# Substitutions in a nanobody against a STAS-like domain-containing protein

The target is a STAS-like domain-containing protein from Marinobacter.

Target sequence: MNTEKYTINGCSLASRSAAVSEREKLASAISRGSVIIYDLSSVVSVSSSYADELFGVLVMQFGLDKVLDSLKVVGANKGVLRVIAEAMKERTTVNAA

Starting nanobody binder, numbered sequentially along the chain: QVQLQESGGGLVQPGGSLRLSCTASESVNDTIFIGWYRQISGKERELVARIEQDGPIIDYSDSVKGRFTITRDNTKNTVYLQMNSLKRGDTAVYYCNAFILGEDGLRQIWGQGTQVTVSS

A model of the two together, with the target as the first chain:
């Protein structure tokens, strides 16, 4: 088992295209069996659309349990965490919404 | 800090029923999902069922759909797993689990586990 550390750059996360780029990196690491430490300490805000494209789509692809086991979000403020949690929750009950 | 305590496991014949209980040590306002996982001997833990704390979402693994029902009693901080039509393949340690929004991030909290044995 390998641990990889990634830091998200930016304080206001809103661009779906940027979210896709981040998701592709994380998905690749999850596929090779890594545990990811994902540092969001610089992030002040995240839009629902960004959170869905990054975290929601990962949950759709791998399932909630795999994402929670593989991806450890650290340093995020409570507002950001709530947006992420809602995005992840929305994808746990519907495949390919 | 929330602690989860399971009960209700035991020995049952195939086709029988059991009801598991999971009680949280206090009301948890930041719980997103609470539910049940199981570990069949020699395998990794797997989802059995989970229920959204503050909404309508309920998620079951395919292997238990139609046989198991998860319910919640918020007045007792308790979640129940009604297990019907039990099969030998359901023999496992069953763990209560909560997915929560913690102070430092998104976390899971695990109970100690309760043994369910389905003997032929």
């Amino acid at each position: 088992m390998n641990t990889e550390k990634y830091t998200i750059n930016g304080c206001s996360l809103a661009s779906r295209s940027a979210a896709v780029s981040e998701r592709e990196k994380l998905a690749s690491a999850i596929s090779r069996g890594s545990v990811i430490i994902y540092d969001l300490s610089s992030v002040v805000s995240v839009s629902s659309s960004y959170a869905d494209e990054l975290f929601g789509v990962l949950v759709m692809q791998f399932g909630l349990d795999k994402v929670l086991d593989s991806l450890k979000v650290v340093g995020a403020n409570k507002g950001v965490l709530r947006v992420i949690a809602e995005a992840m929750k929305e994808r746990t009950t519907v495949n390919a919404a | 800090q929330v602690q989860l305590q399971e009960s209700g496991g035991g020995l049952v014949q195939p086709g029988g029923s059991l009801r598991l209980s999971c009680t949280a040590s206090e009301s948890v306002n930041d719980t997103i999902f609470i539910g049940w996982y199981r570990q069949i001997s020699g395998k990794e833990r797997e989802l059995v069922a989970r229920i959204e704390q503050d909404g309508p979402i309920i998620d079951y693994s395919d292997s238990v759909k139609g046989r198991f029902t998860i319910t919640r009693d918020n007045t007792k901080n308790t979640v129940y797993l009604q297990m019907n039509s039990l099969k030998r393949g359901d023999t496992a340690v069953y763990y209560c689990n909560a997915f929560i929004l913690g102070e430092d991030g998104l976390r899971q909290i695990w109970g100690q586990g309760t043994q369910v044995t389905v003997s032929s």

All structures and effects on binding here are computed rather than measured, and reflect how a prediction judges each interface.

## Alanine in place of Phe33, tyrosine in place of Gly102, glutamate in place of Gln108

This variant is predicted to bind worse than the starting design, which remains the template. In the template, binder Phe33 in CDR1 rests against target Leu64, Lys89 and Thr92. In CDR3, Gly102 grazes target Leu81 and Gln108 lies on target Leu68. The variant cannot be placed reliably, so its contacts are unknown and no single substitution can be blamed.

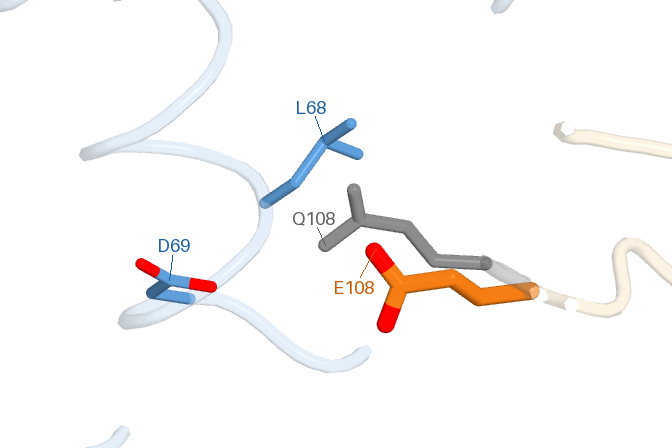
Glutamate (orange) in place of binder Gln108 (gray) is laid onto the earlier pose beside target Leu68 and Asp69 (blue). Throughout, dashed lines are the polar contacts of just the one model drawn; the text follows the consensus of the predictions, so the two can differ.

## Valine in place of Ile32

With valine at this CDR1 position, the nanobody is predicted to bind far better and becomes the template. Isoleucine contacts target Ala85 and Lys89, whereas valine, one carbon smaller, keeps only the lysine contact. Elsewhere, binder Asp104 gains a backbone-to-backbone hydrogen bond with target Gly75. The smaller side chain may let the binder settle so that CDR3 meets this target loop.

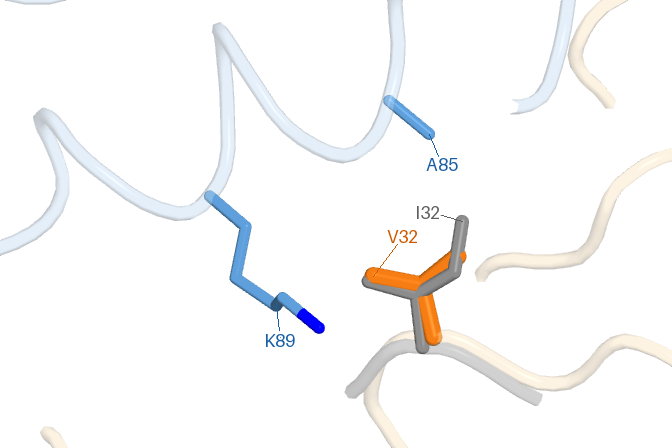
Valine in place of binder Ile32 is shown with target Ala85 and Lys89.

## Serine in place of Gly105

Serine in this part of CDR3 is predicted to be helpful and is carried forward. Glycine lightly touches target Val73 and Leu81, and serine adds only a faint contact with target Val74, while binder Leu106 loses its packing against target Met88. These contacts do not explain the gain, although serine may make the loop less flexible.

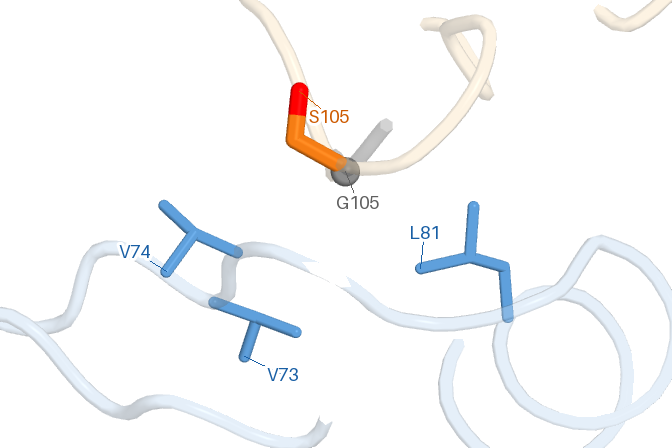
Serine in place of binder Gly105 is shown with target Val73, Val74 and Leu81.

## Glutamine in place of Glu52

This CDR2 substitution is predicted to be harmful, and the template stays. Glutamate both lies against target Lys89 and forms a salt bridge with it. Glutamine, similar in size but neutral, preserves only the packing, which suggests that the negative charge matters.

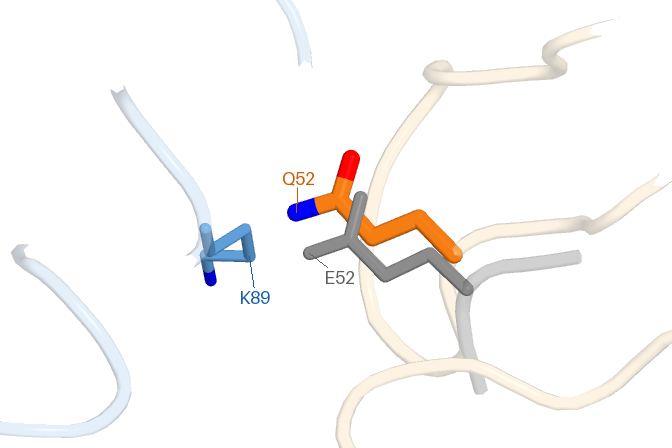
Glutamine in place of binder Glu52 appears beside target Lys89.

## Isoleucine in place of Phe33, tyrosine in place of Phe99, arginine in place of Leu101

The combined variant is predicted to bind far worse and is dropped. All three original residues make hydrophobic contacts: binder Phe33 with target Leu64, Lys89 and Thr92, binder Phe99 with target Leu68, and binder Leu101 with target Leu81 and Arg82. The new arginine could be repelled by target Arg82, but no dependable pose emerges and the three effects cannot be separated.

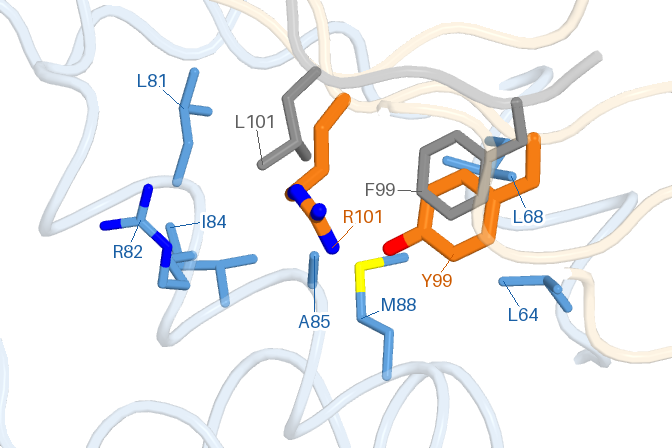
Arginine in place of binder Leu101 and tyrosine in place of Phe99 are shown with target Leu64, Leu68, Leu81, Arg82, Ile84, Ala85 and Met88.

## Arginine in place of Glu103

This charge reversal in CDR3 is predicted to be harmless, but brings no gain and is not kept. Glutamate only brushes target Ala76, Lys78 and Leu81, and arginine does the same without the lysine. In this template the side chain seems too loosely engaged for its charge to matter.

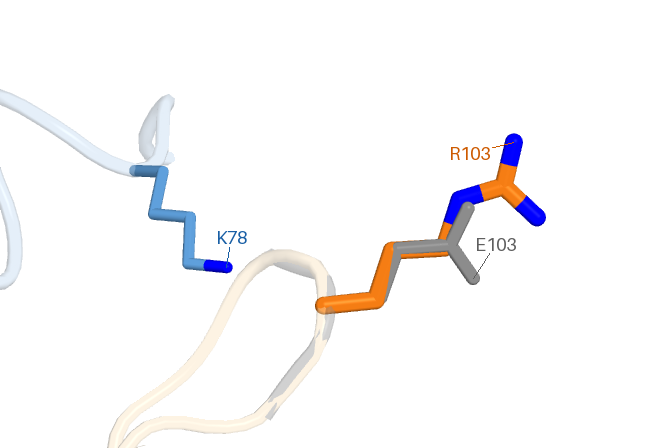
Arginine in place of binder Glu103 is shown with target Lys78.

## Methionine in place of Gln108

With methionine here in CDR3, the design is predicted to bind far worse, so glutamine stays. Both side chains lie against target Leu68, and binder Phe99 even gains contact with target Leu64. The contacts leave the loss unexplained, but a hydrophobic neighbor evidently does not guarantee that a more hydrophobic residue will fare better.

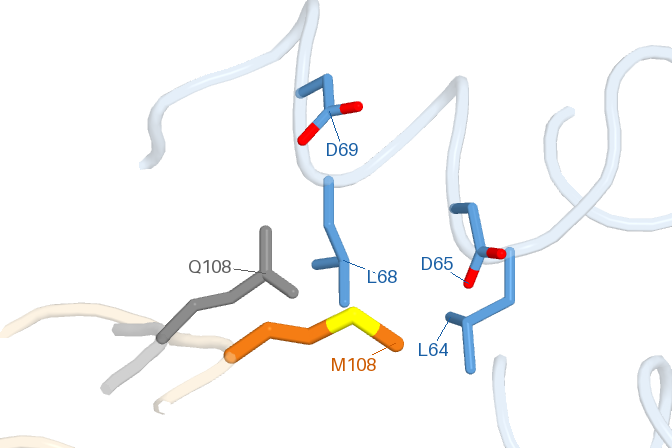
Methionine in place of binder Gln108 appears with target Leu64, Asp65, Leu68 and Asp69.

## Histidine in place of Phe33

Histidine is predicted to be very harmful and is not retained. Phenylalanine sits against target Leu64, Lys89 and Thr92, which the smaller, more polar ring hardly reaches. Binder Tyr37 also loses its hydrogen bond and packing with target Asp65, and binder Arg50 shifts its packing from target Leu64 to Thr92, bonding to that residue's backbone. Although binder Phe99 picks up target Leu64, the phenyl ring at position 33 appears to support the surrounding contacts as well as its own.

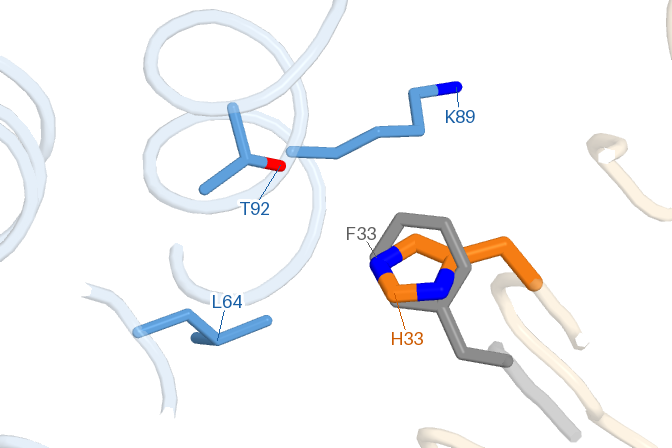
Histidine in place of binder Phe33 is shown with target Leu64, Lys89 and Thr92.

## Glutamate in place of Gly102

The glutamate variant is predicted to bind far worse, leaving the template unchanged. Like glycine, it only skims target Lys78 and Leu81, and it forms no salt bridge. Farther away, binder Tyr37 and Arg50 lose their hydrogen bond and salt bridge to target Asp65. Binder Arg50 again moves from target Leu64 to Thr92, and binder Phe99 meets that leucine. Glycine may permit a CDR3 shape on which the seating of the whole binder depends.

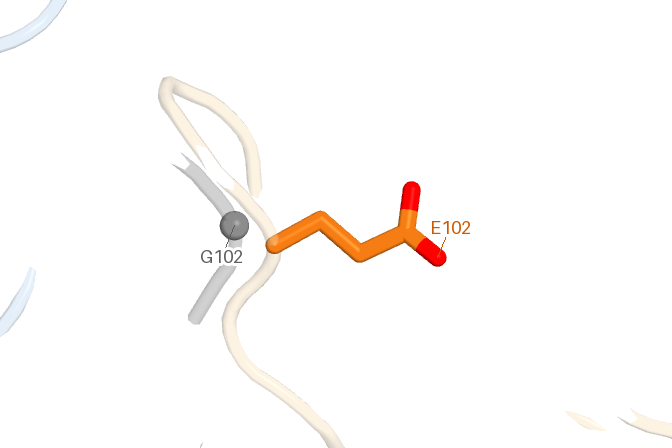
Glutamate in place of binder Gly102 is shown with no target residue near enough to draw.

## Tyrosine in place of Leu101

This CDR3 substitution is predicted to be harmful and is set aside. Leucine contacts target Leu81 and Arg82, and tyrosine extends to target Lys78 and Ala85 as well. However, binder Asp30 loses its salt bridge with target Arg82. The bulky ring may gain surface at the cost of a more valuable charge pair.

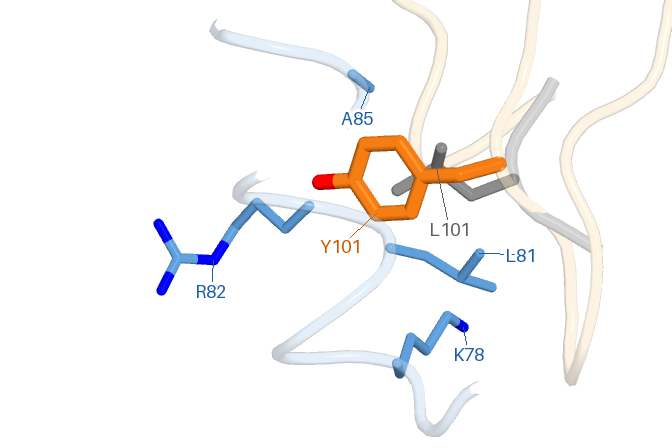
Tyrosine in place of binder Leu101 appears with target Lys78, Leu81, Arg82 and Ala85.

## Glutamine in place of Asp30

With glutamine at this CDR1 site, the nanobody is predicted to bind worse, so aspartate stays. Aspartate forms salt bridges with target Lys78 and Arg82, while glutamine keeps only a glancing contact with the arginine. As in the previous step, this basic patch seems to favor an acidic partner.

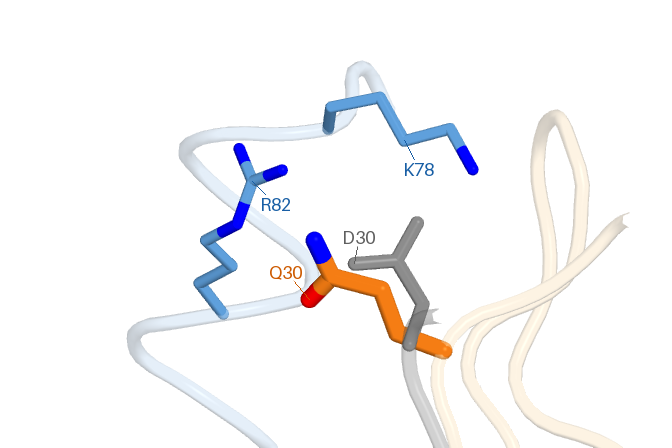
Glutamine in place of binder Asp30 is shown with target Lys78 and Arg82.

## Tyrosine in place of Glu52

Tyrosine here is predicted to be harmful and is not adopted. It still lies against target Lys89 and adds packing and a hydrogen bond to target Thr92, but the salt bridge is gone. Binder Asp54 now pairs with that lysine, while coming close to the like-charged target Glu86. Binder Val32 and Phe33 lose target Lys89, the phenylalanine gains target Leu68, and binder Arg50 loses target Leu64. The new contacts apparently do not make up for glutamate and the packing around it.

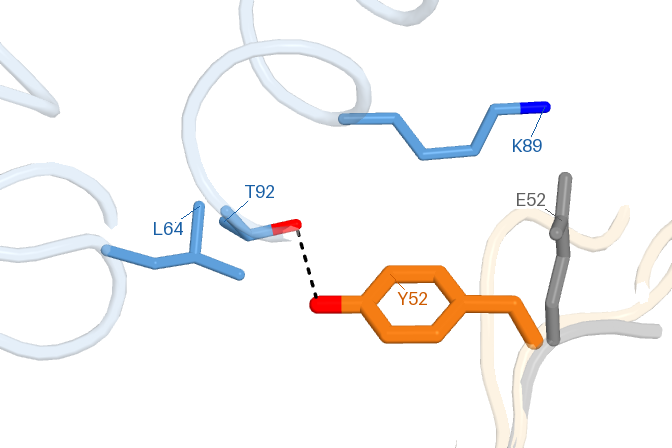
Tyrosine in place of binder Glu52 appears with target Leu64, Lys89 and Thr92.

## Valine in place of Ile34, valine in place of Leu101, threonine in place of Asp104

This variant is predicted to bind better and becomes the template. Binder residue 34, in CDR1, has no lasting target contact before or after. In CDR3, Val101 keeps leucine's contacts with target Leu81 and Arg82 and adds target Lys78. Binder Thr104, like aspartate, rests on target Gly75 and makes backbone hydrogen bonds with target Gly75 and Ala76, bonds that need no particular side chain.

Binder Glu103 also gains a salt bridge with target Lys78. A closer fit around that lysine may explain the improvement, but no one substitution can be credited.

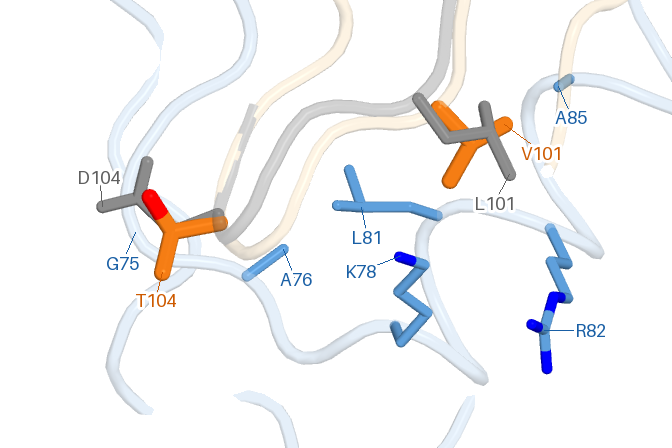
Threonine in place of binder Asp104 and valine in place of Leu101 are shown with target Gly75, Ala76, Lys78, Leu81, Arg82 and Ala85.

## Isoleucine in place of Phe33

On its own, isoleucine is predicted to be harmful, and phenylalanine stays. The branched side chain holds target Lys89 but loses target Leu64 and Thr92, while binder Phe99 gains target Ala85. Hydrophobicity alone seems insufficient, probably because spanning this site takes a broad ring.

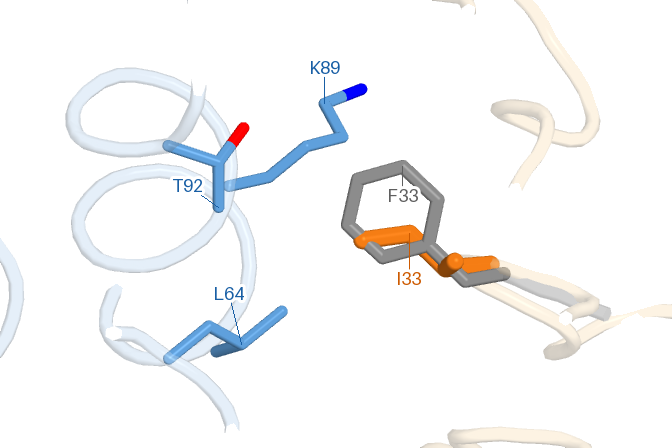
Isoleucine in place of binder Phe33 appears with target Leu64, Lys89 and Thr92.

## Leucine in place of Ile100, arginine in place of Glu103, asparagine in place of Gln108

Together these CDR3 substitutions are predicted to be harmful, and none is kept. Binder residue 100 makes no steady contact in either form, and asparagine preserves the contact with target Leu68. Packing against target Leu64 passes from binder Arg50 to Phe99. Arginine at position 103, tolerated earlier, now removes a salt bridge to target Lys78 that the earlier template lacked. That is a plausible cause, although this step does not isolate it.

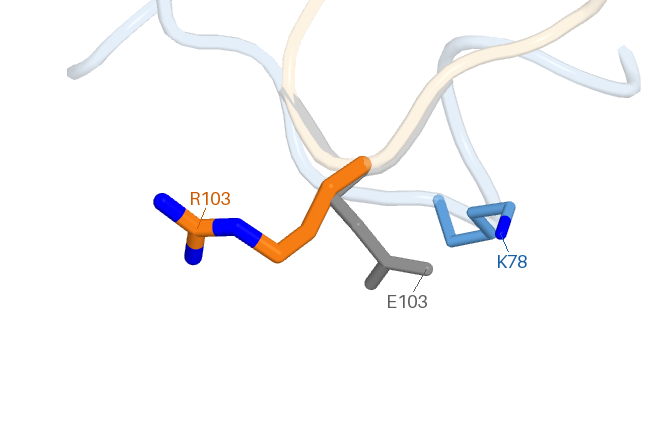
Arginine in place of binder Glu103 is drawn with target Lys78.

## Glutamate in place of Phe33, aspartate in place of Ile57, valine in place of Ser105

This design is predicted to bind far worse and is discarded. It adopts a different pose, in which binder Glu33 forms a salt bridge with target Lys89 but gives up target Leu64 and Thr92. In CDR2, aspartate loses isoleucine's hold on target Lys89 and Thr93. Where serine made only light contacts, binder Val105 nestles against target Val73, Leu81, Ile84, Ala85 and Met88. That new packing may not offset turning two hydrophobic contact residues into acids.

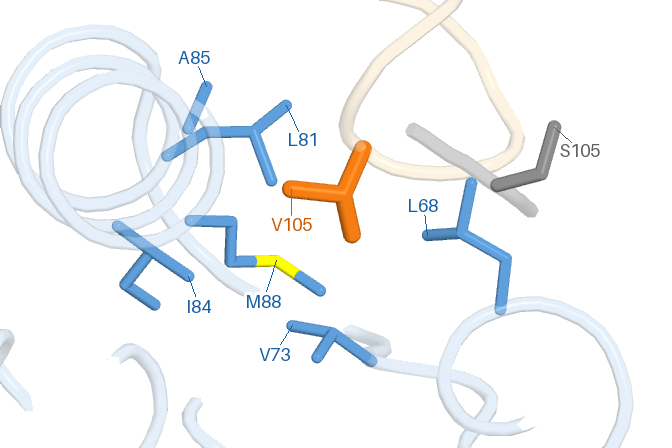
Valine in place of binder Ser105 is shown with target Leu68, Val73, Leu81, Ile84, Ala85 and Met88, with the old binder laid onto the new pose.

## Serine in place of Arg50, histidine in place of Ile57, leucine in place of Glu103

The combination is predicted to be very harmful, and the template stands. There, Arg50 in CDR2 lies on target Leu64 and pairs with target Asp65, binder Ile57 contacts target Lys89 and Thr93, and binder Glu103 pairs with target Lys78. The variant's placement is too uncertain to assign contacts. Removing two salt-bridging side chains at once is a likely contributor.

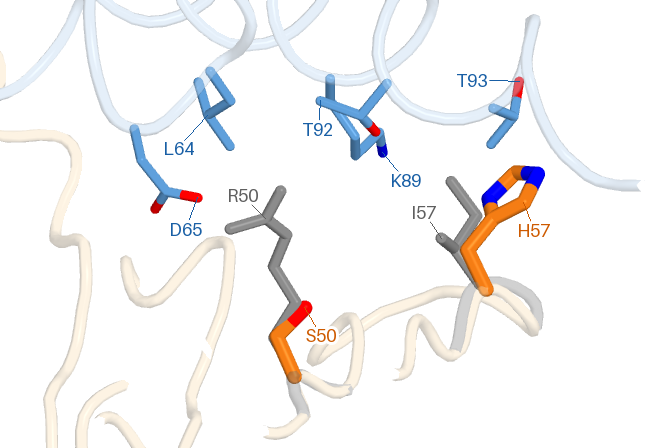
Serine in place of binder Arg50 and histidine in place of Ile57 are laid onto the earlier pose with target Leu64, Asp65, Lys89, Thr92 and Thr93.

## Threonine in place of Gly55

With threonine at this CDR2 position, the nanobody is predicted to bind far worse, so glycine stays. Neither residue contacts the target steadily, though binder Arg50 loses its packing against target Leu64. The contacts explain little of so large a loss. Glycine may allow a turn that a branched side chain strains.

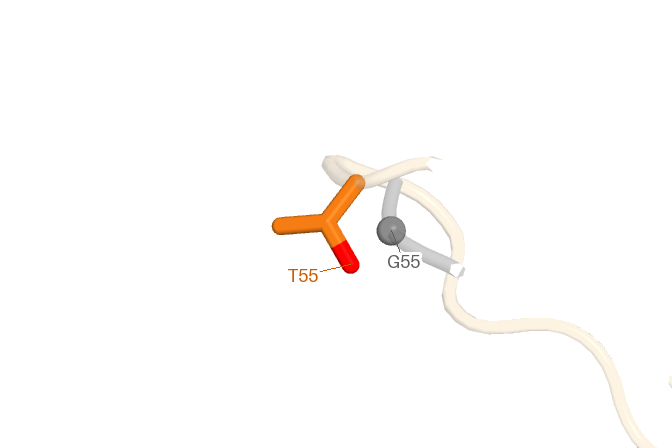
Threonine in place of binder Gly55 is shown with no target residue within drawing range.

## The final design and what the target wants

The best design has valine in place of Ile32, Ile34 and Leu101, threonine in place of Asp104 and serine in place of Gly105. It is predicted to bind far better than the start, with a confidently modelled interface.

Final sequence: QVQLQESGGGLVQPGGSLRLSCTASESVNDTVFVGWYRQISGKERELVARIEQDGPIIDYSDSVKGRFTITRDNTKNTVYLQMNSLKRGDTAVYYCNAFIVGETSLRQIWGQGTQVTVSS

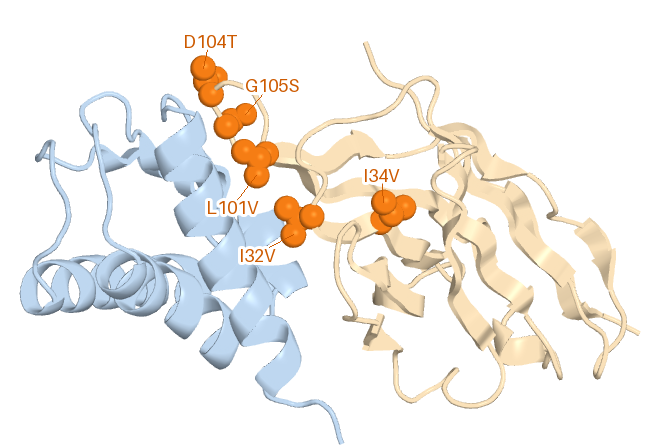
The final complex shows the target in pale blue and the binder in pale orange, with side chains that differ from the start as orange spheres.

The predictions favor hydrophobic packing on the target's helices, combined with matched charges. Phenylalanine at binder position 33 spans target Leu64, Lys89 and Thr92, accompanied by binder Ile57 on target Lys89 and Thr93, binder Phe99 and Gln108 on target Leu68, and binder Leu106 on target Val73 and Leu81. Acids are favored at binder position 30, facing target Lys78 and Arg82, and at 52, facing target Lys89. The evidence for binder Glu103 is weaker and depends on the template. Binder Arg50 and framework Tyr37 engage target Asp65, although neither is varied alone.

Compact residues are favored at binder positions 32 and 105, with valine and serine respectively, and possibly at 101, while the backbone at 104 bonds to target Gly75 and Ala76. The predictions argue against neutralizing the acids at binder positions 30 and 52, giving up the phenyl ring at 33, placing a bulky residue at 101 or methionine at 108, and replacing Gly55 or Gly102, even though these glycines make little or no contact.